# Design review: a minibinder for the sulfur carrier protein ThiS

An arginine on a helix of ThiS stands out in a site made largely of small hydrophobic residues, loops and a pair of glutamates. The target is the sulfur carrier protein ThiS from Actinomycetota, and the binder is a 77-residue helical minibinder. All structures and binding changes here come from computational prediction, and none has been measured.

Target sequence: MRVVLNGDDTQFDDGATVRNVIDALALPAEGRGVAVAVDAEVVPRGQWESTILQEGARVEVLRAIQGG

Starting binder: MSRIERIRERLARFLQKKFKKEGLDDDDEAQAQLELQLKLLIEKAKEMGGKSEEEIVNLLKKKAERTVKMLKAAKEQ

Predicted complex (target, then binder):
């Protein structure tokens, strides 16, 4: 399954979730301070495990830097 | 100041005020959500050629309000 992650074509298994994408980024602090959007809609942390991605989904991930 | 920069400023002030009002400004994740939402709104604004600055800002404020309401509901769970 193809996912456009921060503008890059990336491959994930069919049925991959937002949580799976976040884990693949290997972010420090278990992804603390991270926001995610799928197809221009923000997905809150409590929904990362239940948000299943579709073929060609556009995923944006942003981590806040302290104070900015 | 360019039109897109004015739109960005107006939306940023609106989001900051809304996040604070709804108690969504209290950690790094909330800050990341605000910044990401602002980025997405600006990208949308660039696609809205043919509309006035006022029309763009009003439509995007409504979209932002829906997102803030969803984020508040998710935080309460």
């Amino acid at each position: 399954m193809r996912v456009v992650l921060n503008g890059d074509d990336t491959q994930f298994d069919d049925g991959a979730t937002v949580r799976n994408v976040i884990d693949a980024l290997a972010l420090p602090a278990e992804g603390r301070g991270v926001a995610v959007a799928v197809d221009a809609e923000v997905v809150p942390r409590g929904q990362w495990e239940s948000t299943i991605l579709q073929e060609g989904a556009r995923v944006e991930v942003l981590r806040a830097i302290q104070g900015g | 100041m360019s039109r897109i920069e004015r739109i960005r400023e107006r939306l940023a002030r609106f989001l900051q005020k809304k996040f604070k009002k709804e108690g969504l400004d209290d950690d790094d994740e909330a800050q990341a959500q605000l910044e990401l939402q602002l980025k997405l709104l600006i990208e949308k604004a660039k696609e809205m050629g043919g509309k006035s600055e006022e029309e763009i800002v009003n439509l995007l404020k409504k979209k932002a309000e829906r997102t803030v309401k969803m984020l508040k509901a998710a935080k309460e769970q």

The binder's second helix lies across the target strands bearing Val34 to Ala37 and Glu60 to Leu62, while its third helix runs past target Glu41, Val42 and Pro44. Every substitution is in the binder, and each design is compared with its parent, the best design up to that point.

## 1. Leu71→Tyr

Leu71, on the binder's third helix, only grazes target Val42 and Pro44. Predicted binding after Leu71→Tyr is far worse than the parent's, so the starting design stays. The complex is too uncertain to assign new contacts. The leucine may support the binder's own packing in a way that a larger aromatic ring cannot.

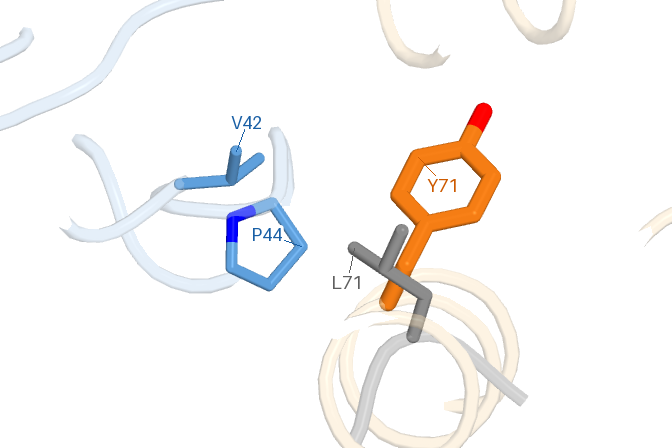
Leu71→Tyr laid onto the parent's pose near target Val42 and Pro44, with the old side chain gray, the new one orange and target residues blue. The close-ups each come from a single predicted structure, whose polar contacts are dashed; the discussion ignores those that don't recur across predictions.

## 2. Leu36→Tyr

Leu36, on the binder's second helix, rests against target Ala35, Val36, Ala37 and Leu62. The prediction for tyrosine: a far worse binder, which is set aside. No reliable binding arrangement emerges. This hydrophobic patch probably fits leucine closely, leaving little room for a longer side chain with a polar tip.

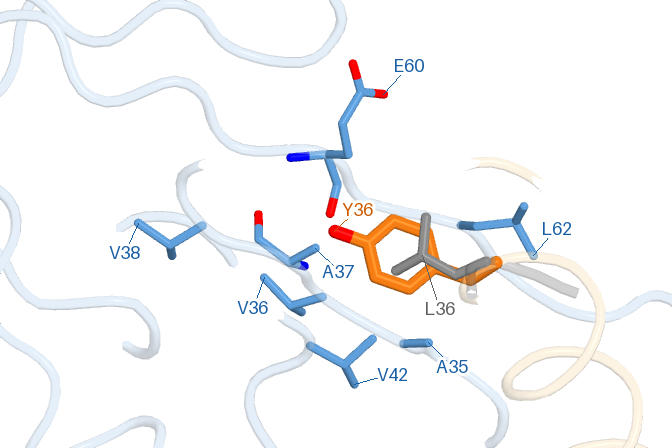
Leu36→Tyr laid onto the parent's pose, with target Ala35, Val36, Ala37 and Leu62.

## 3. Asp28→Glu

Asp28 sits in the loop before the binder's second helix and touches target Gln66. Glutamate is predicted to make the binder hold the target far less well, and aspartate stays. The variant cannot be placed with confidence. Since the charge is unchanged, the extra methylene may put the carboxylate where this loop cannot use it.

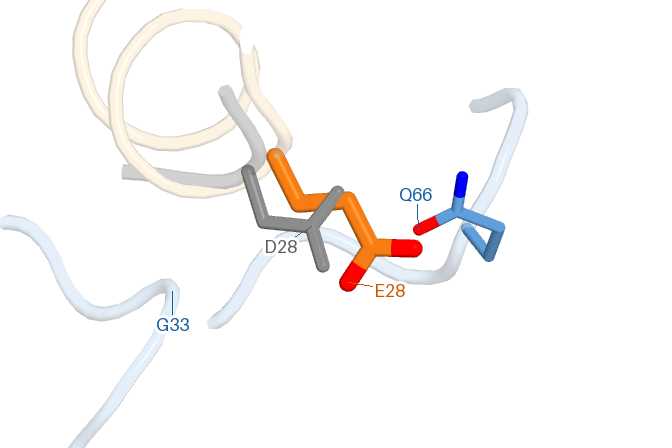
Asp28→Glu laid onto the parent's pose, with target Gly33 and Gln66.

## 4. Lys39→Ala

Lys39, on the binder's second helix, forms a salt bridge with target Glu60. In this binder, alanine sharply reduces predicted binding and is not kept. The modelled complex is unreliable, but a methyl group cannot replace the ion pair. Losing the lysine may also expose repulsion between target Glu60 and nearby binder Glu43.

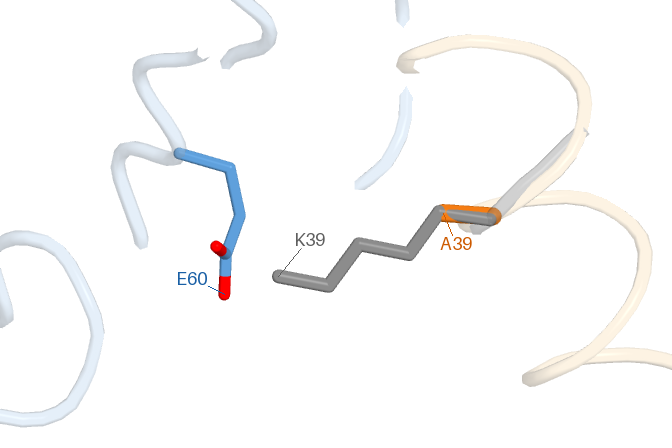
Lys39→Ala laid onto the parent's pose, with target Glu60.

## 5. Gln31→Trp

Gln31, early in the binder's second helix, lies against target Ala64. With tryptophan there, computed binding falls far below that of the parent, which is retained. No trustworthy contacts can be read for the indole. It may be too bulky beside the target's C-terminal tail, where a flexible, polar glutamine fits.

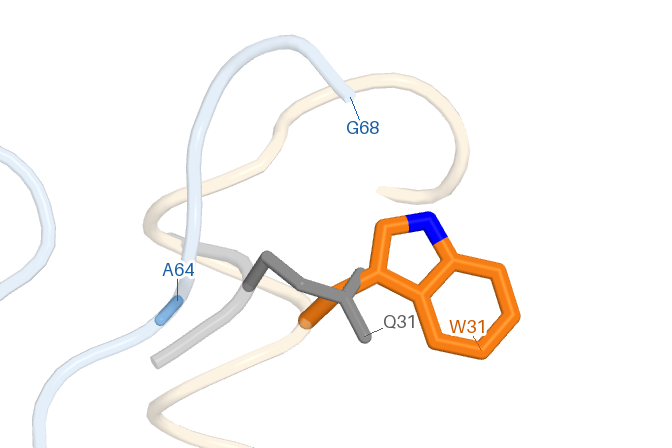
Gln31→Trp with target Ala64 and Gly68.

## 6. Lys63→Glu

Lys63, on the binder's third helix, pairs with the carboxylate of target Glu41. The result of reversing its charge: essentially no change in predicted binding, and the parent stays. The new glutamate sits near target Glu41, acid beside acid. That this is tolerated suggests the original salt bridge contributes little, perhaps because water screens it.

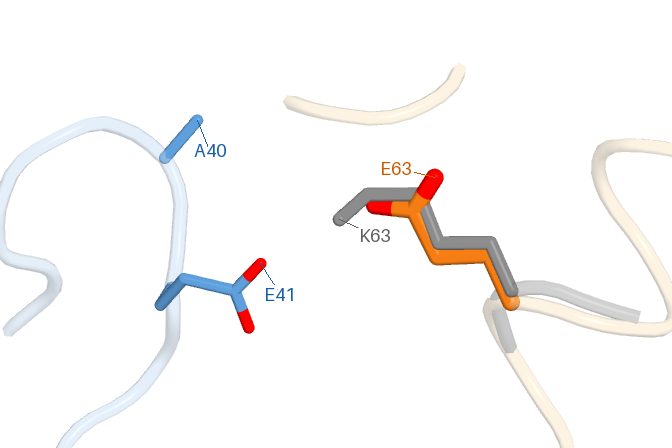
Lys63→Glu with target Ala40 and Glu41.

## 7. Leu71→Asp

Aspartate replaces binder Leu71, which lies at the fringe of target Val42 and Pro44. This makes the design bind far worse in the prediction, and leucine is retained. Asp71 makes no consistent target contact, and binder Ala74 loses its contact with target Pro44. Taken with the tyrosine result, this suggests that a medium-sized aliphatic residue helps seat this end of the third helix.

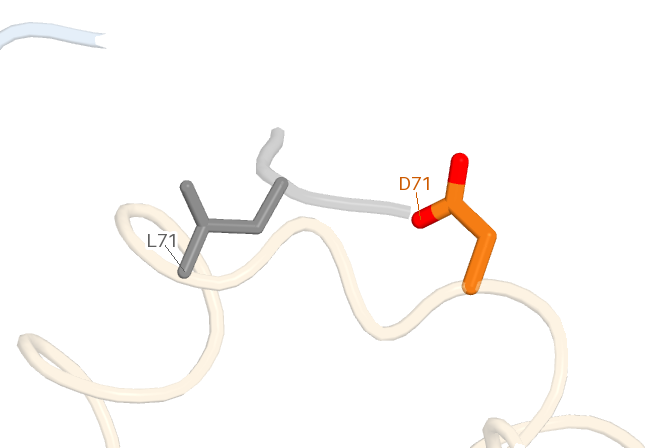
Leu71→Asp with the parent laid onto the new pose and no target residue close enough to draw.

## 8. Glu35→Gln

Glu35, on the binder's second helix, leans on target Leu62. Exchanging the acid for its amide does not appreciably alter predicted binding, and the parent stands. Gln35 keeps the same contact, which probably depends on the methylene groups the two residues share more than on charge.

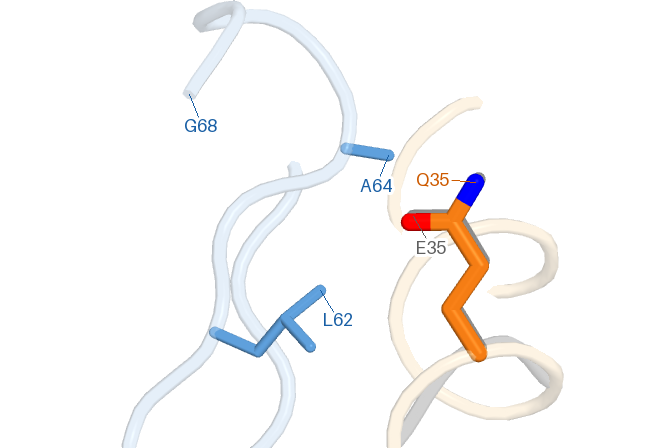
Glu35→Gln with target Leu62, Ala64 and Gly68.

## 9. Leu36→Lys

Lysine takes the place of binder Leu36 over target Ala35, Val36, Ala37 and Leu62. Binding after this substitution is expected to be far weaker than the parent's, so it is dropped. The binder finds no well-defined position. Lysine is longer, lacks leucine's branched shape and would probably bring a charge into a nonpolar contact.

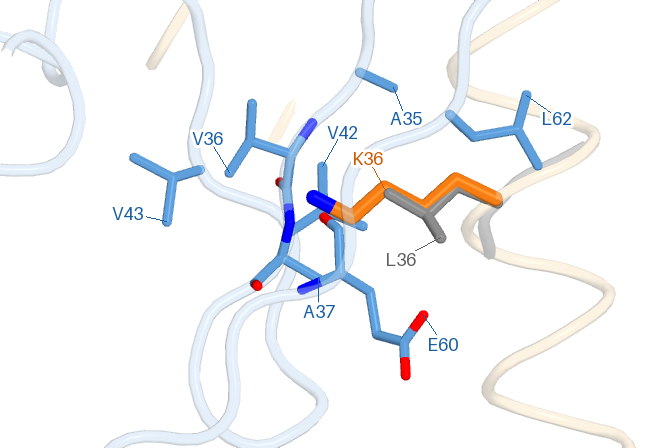
Leu36→Lys laid onto the parent's pose, with target Ala35, Val36, Ala37 and Leu62.

## 10. Glu29→Lys

Glu29, at the start of the binder's second helix, lies along target Arg45 and forms a salt bridge with it. The computed verdict on lysine: a much poorer binder, not carried forward. The binder adopts a different pose, with Lys29 against target Ile65 and Gly67. Repulsion from the arginine plausibly disfavors the original arrangement.

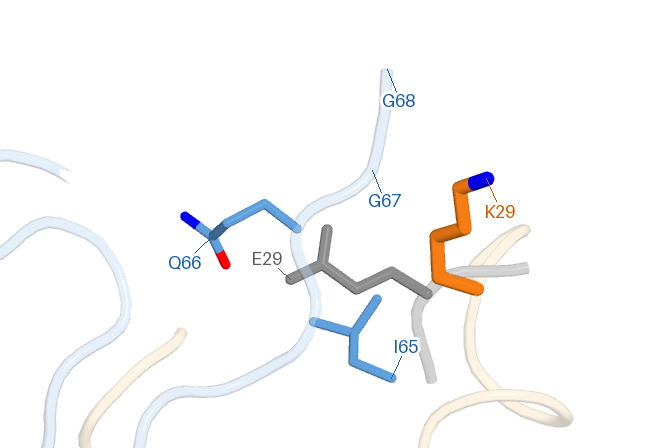
Glu29→Lys with the parent laid onto the new pose, beside target Ile65, Gln66, Gly67 and Gly68.

## 11. Leu36→Arg

Arginine replaces binder Leu36 on the patch formed by target Ala35 to Ala37 and Leu62. It is modelled as making the design bind far more weakly, and the parent is kept. Its contacts cannot be established. As with lysine, extra length and a charge that is costly to bury are likely causes.

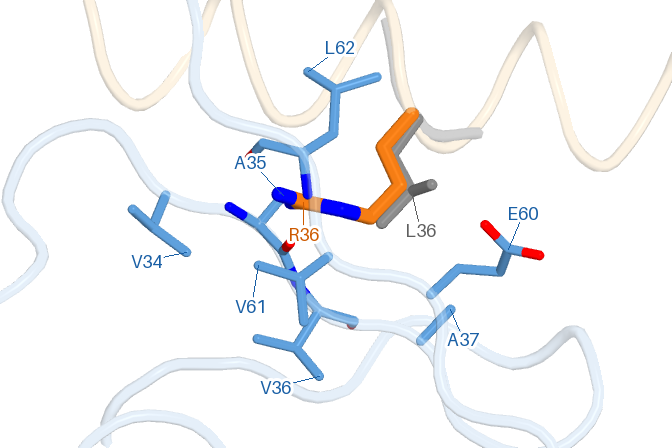
Leu36→Arg laid onto the parent's pose, with target Val34 to Ala37 and Glu60 to Leu62.

## 12. Asp28→Asn

Binder Asp28, the loop residue beside target Gln66, becomes a neutral amide of similar size. Here the substitution greatly reduces computed binding and is discarded. The pose changes, and Asn28 has no stable partner on the target. Together with the glutamate result, this suggests that the position needs both a short side chain and a negative charge.

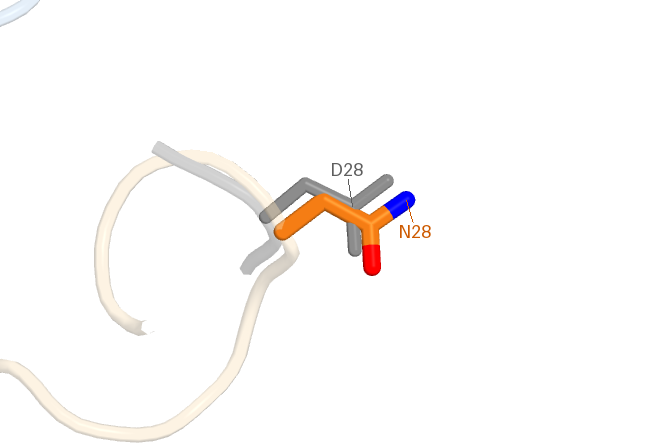
Asp28→Asn with the parent laid onto the new pose and no target residue near enough to show.

## 13. Gln37→Leu

Gln37, on the binder's second helix, makes only glancing contact with target Val42. Predicted binding after Gln37→Leu is better than the parent's, and this design becomes the new parent. Leu37 touches the valine just as lightly, so the contacts do not explain the gain. Leucine may stabilize the helix or better suit the nonpolar surroundings.

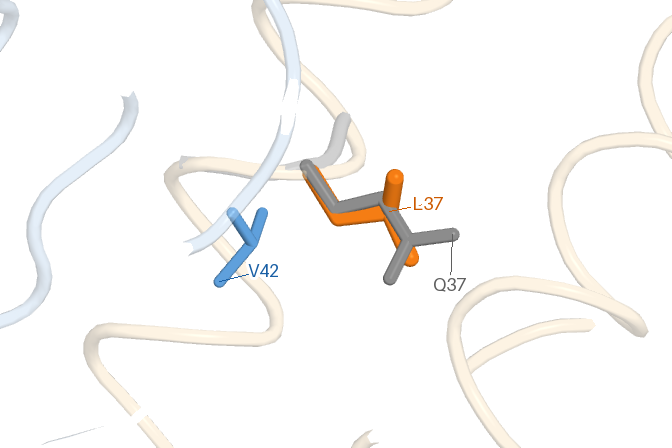
Gln37→Leu with target Val42.

## 14. Asn58→Ala

Asn58, on the binder's third helix, has no lasting contact with the target. The prediction for alanine: binding about unchanged, so the parent keeps Gln37→Leu alone. Ala58 is likewise out of contact. Alanine generally favors helices more than asparagine does, but any such benefit seems not to reach the interface.

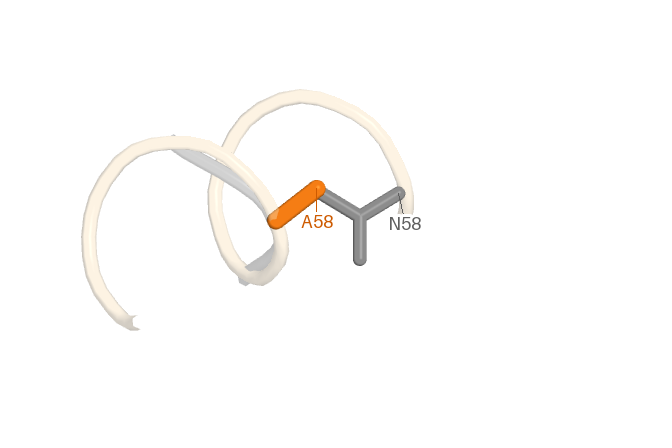
Asn58→Ala, with no target residue close enough to draw.

## 15. Glu29→Asp

Binder Glu29, the salt-bridge partner of target Arg45, is shortened by a methylene. This makes the design bind better in the prediction, and it joins Gln37→Leu in the parent. Asp29 keeps the salt bridge and adds hydrogen bonds to the backbone of target Gly33 and Val34. Elsewhere, binder Met70 gains contact with target Val42. The shorter side chain appears to hold its carboxylate where it can engage the arginine and the backbone together.

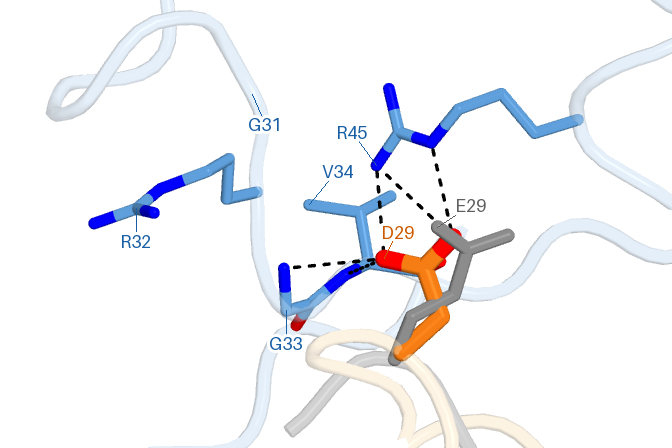
Glu29→Asp with target Gly31, Arg32, Gly33, Val34 and Arg45.

## 16. Ala30→Ser

Ala30 lies near the start of the binder's second helix and does not consistently touch the target. Serine leaves modelled binding about where it was and is not adopted. Its hydroxyl finds no regular target partner, which probably explains why a small change so near the interface matters little.

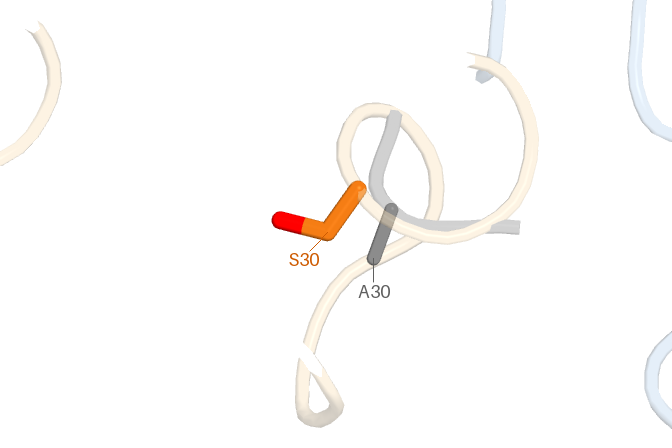
Ala30→Ser, with no target residue within drawing range.

## 17. Asp29→Arg

Binder Asp29 links target Arg45 with the backbone of target Gly33 and Val34. With arginine in its place, expected binding is far below the parent's, and aspartate stays. Arg29 hydrogen-bonds to the backbone of target Glu30 and Gly31 instead, and lies against the like-charged Arg45. Binder Glu43 also ceases to sit near target Glu60. Neither change apparently offsets turning a salt bridge into a repulsion, consistent with the lysine result.

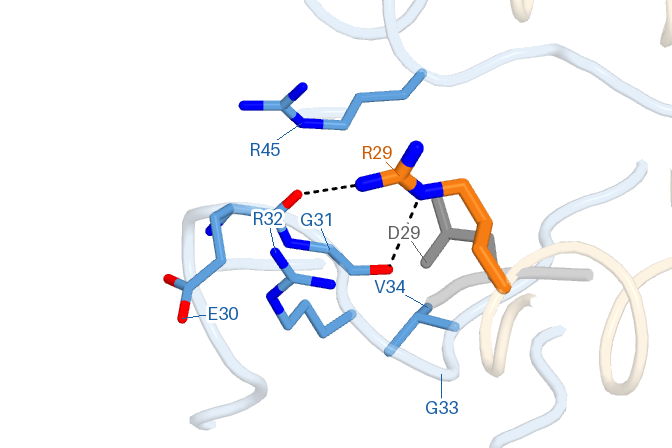
Asp29→Arg with target Glu30 to Val34 and Arg45.

## 18. Met70→Trp

Met70, on the binder's third helix, nestles against target Val42 and Pro44. The modelled outcome for tryptophan: a far weaker binder, leaving the parent unchanged. Trp70 still meets Pro44 and reaches target Val43 and Gln47, but loses Val42. The rigid ring probably follows this surface less well than flexible methionine does, despite its new contacts.

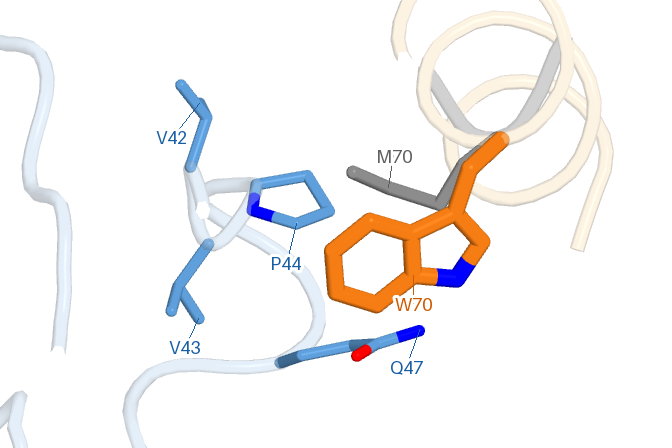
Met70→Trp with target Val42, Val43, Pro44 and Gln47.

## 19. Leu36→Trp

Tryptophan replaces binder Leu36 against target Ala35, Val36, Ala37 and Leu62. In this binder it severely reduces predicted binding, and leucine stays. No dependable pose is found. Because tryptophan is itself hydrophobic, size and shape are the likeliest problem it shares with tyrosine, lysine and arginine.

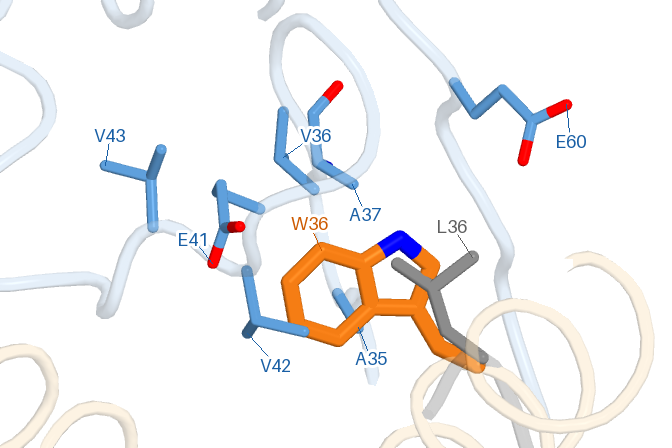
Leu36→Trp laid onto the parent's pose, with target Ala35, Val36, Ala37 and Val42.

## The resulting design

The best design carries Glu29→Asp + Gln37→Leu. Its predicted binding is far better than that of the starting binder, and its interface is modelled with confidence. Each substitution improves the prediction in a separate step.

Final binder: MSRIERIRERLARFLQKKFKKEGLDDDDDAQAQLELLLKLLIEKAKEMGGKSEEEIVNLLKKKAERTVKMLKAAKEQ

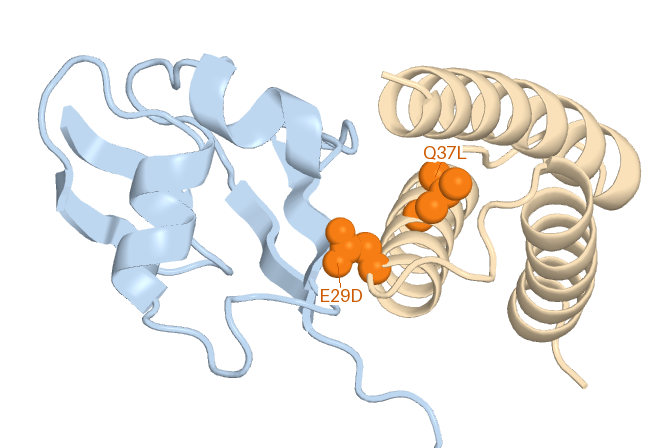
The final complex, with the target pale blue, the binder pale orange and the side chains of Glu29→Asp + Gln37→Leu as orange spheres.

## What ThiS wants from a binder

The predictions favor a compact hydrophobic center flanked by well-placed charges. At the center is binder Leu36, over target Ala35 to Ala37 and Leu62. Aromatic and long basic replacements are strongly disfavored, while smaller residues are untested.

On one flank, the predictions favor short acids. Binder Asp29 engages target Arg45 and the backbone of Gly33 and Val34, and positive charge should be avoided there. Binder Asp28, which forms a salt bridge with target Arg32 in the final model, is much preferred to glutamate or asparagine in the starting design. On the other flank, binder Lys39 is worth keeping opposite target Glu60.

Near target Val42 and Pro44, the predictions favor nonaromatic hydrophobic side chains: binder Leu37, Met70 and Leu71. They disfavor tryptophan at binder position 70 and tyrosine or aspartate at 71, as well as tryptophan at 31 beside the target's tail. Binder positions 30, 35, 58 and 63 each tolerate the substitution tried, making them the likeliest places to adjust other properties at little cost to predicted binding.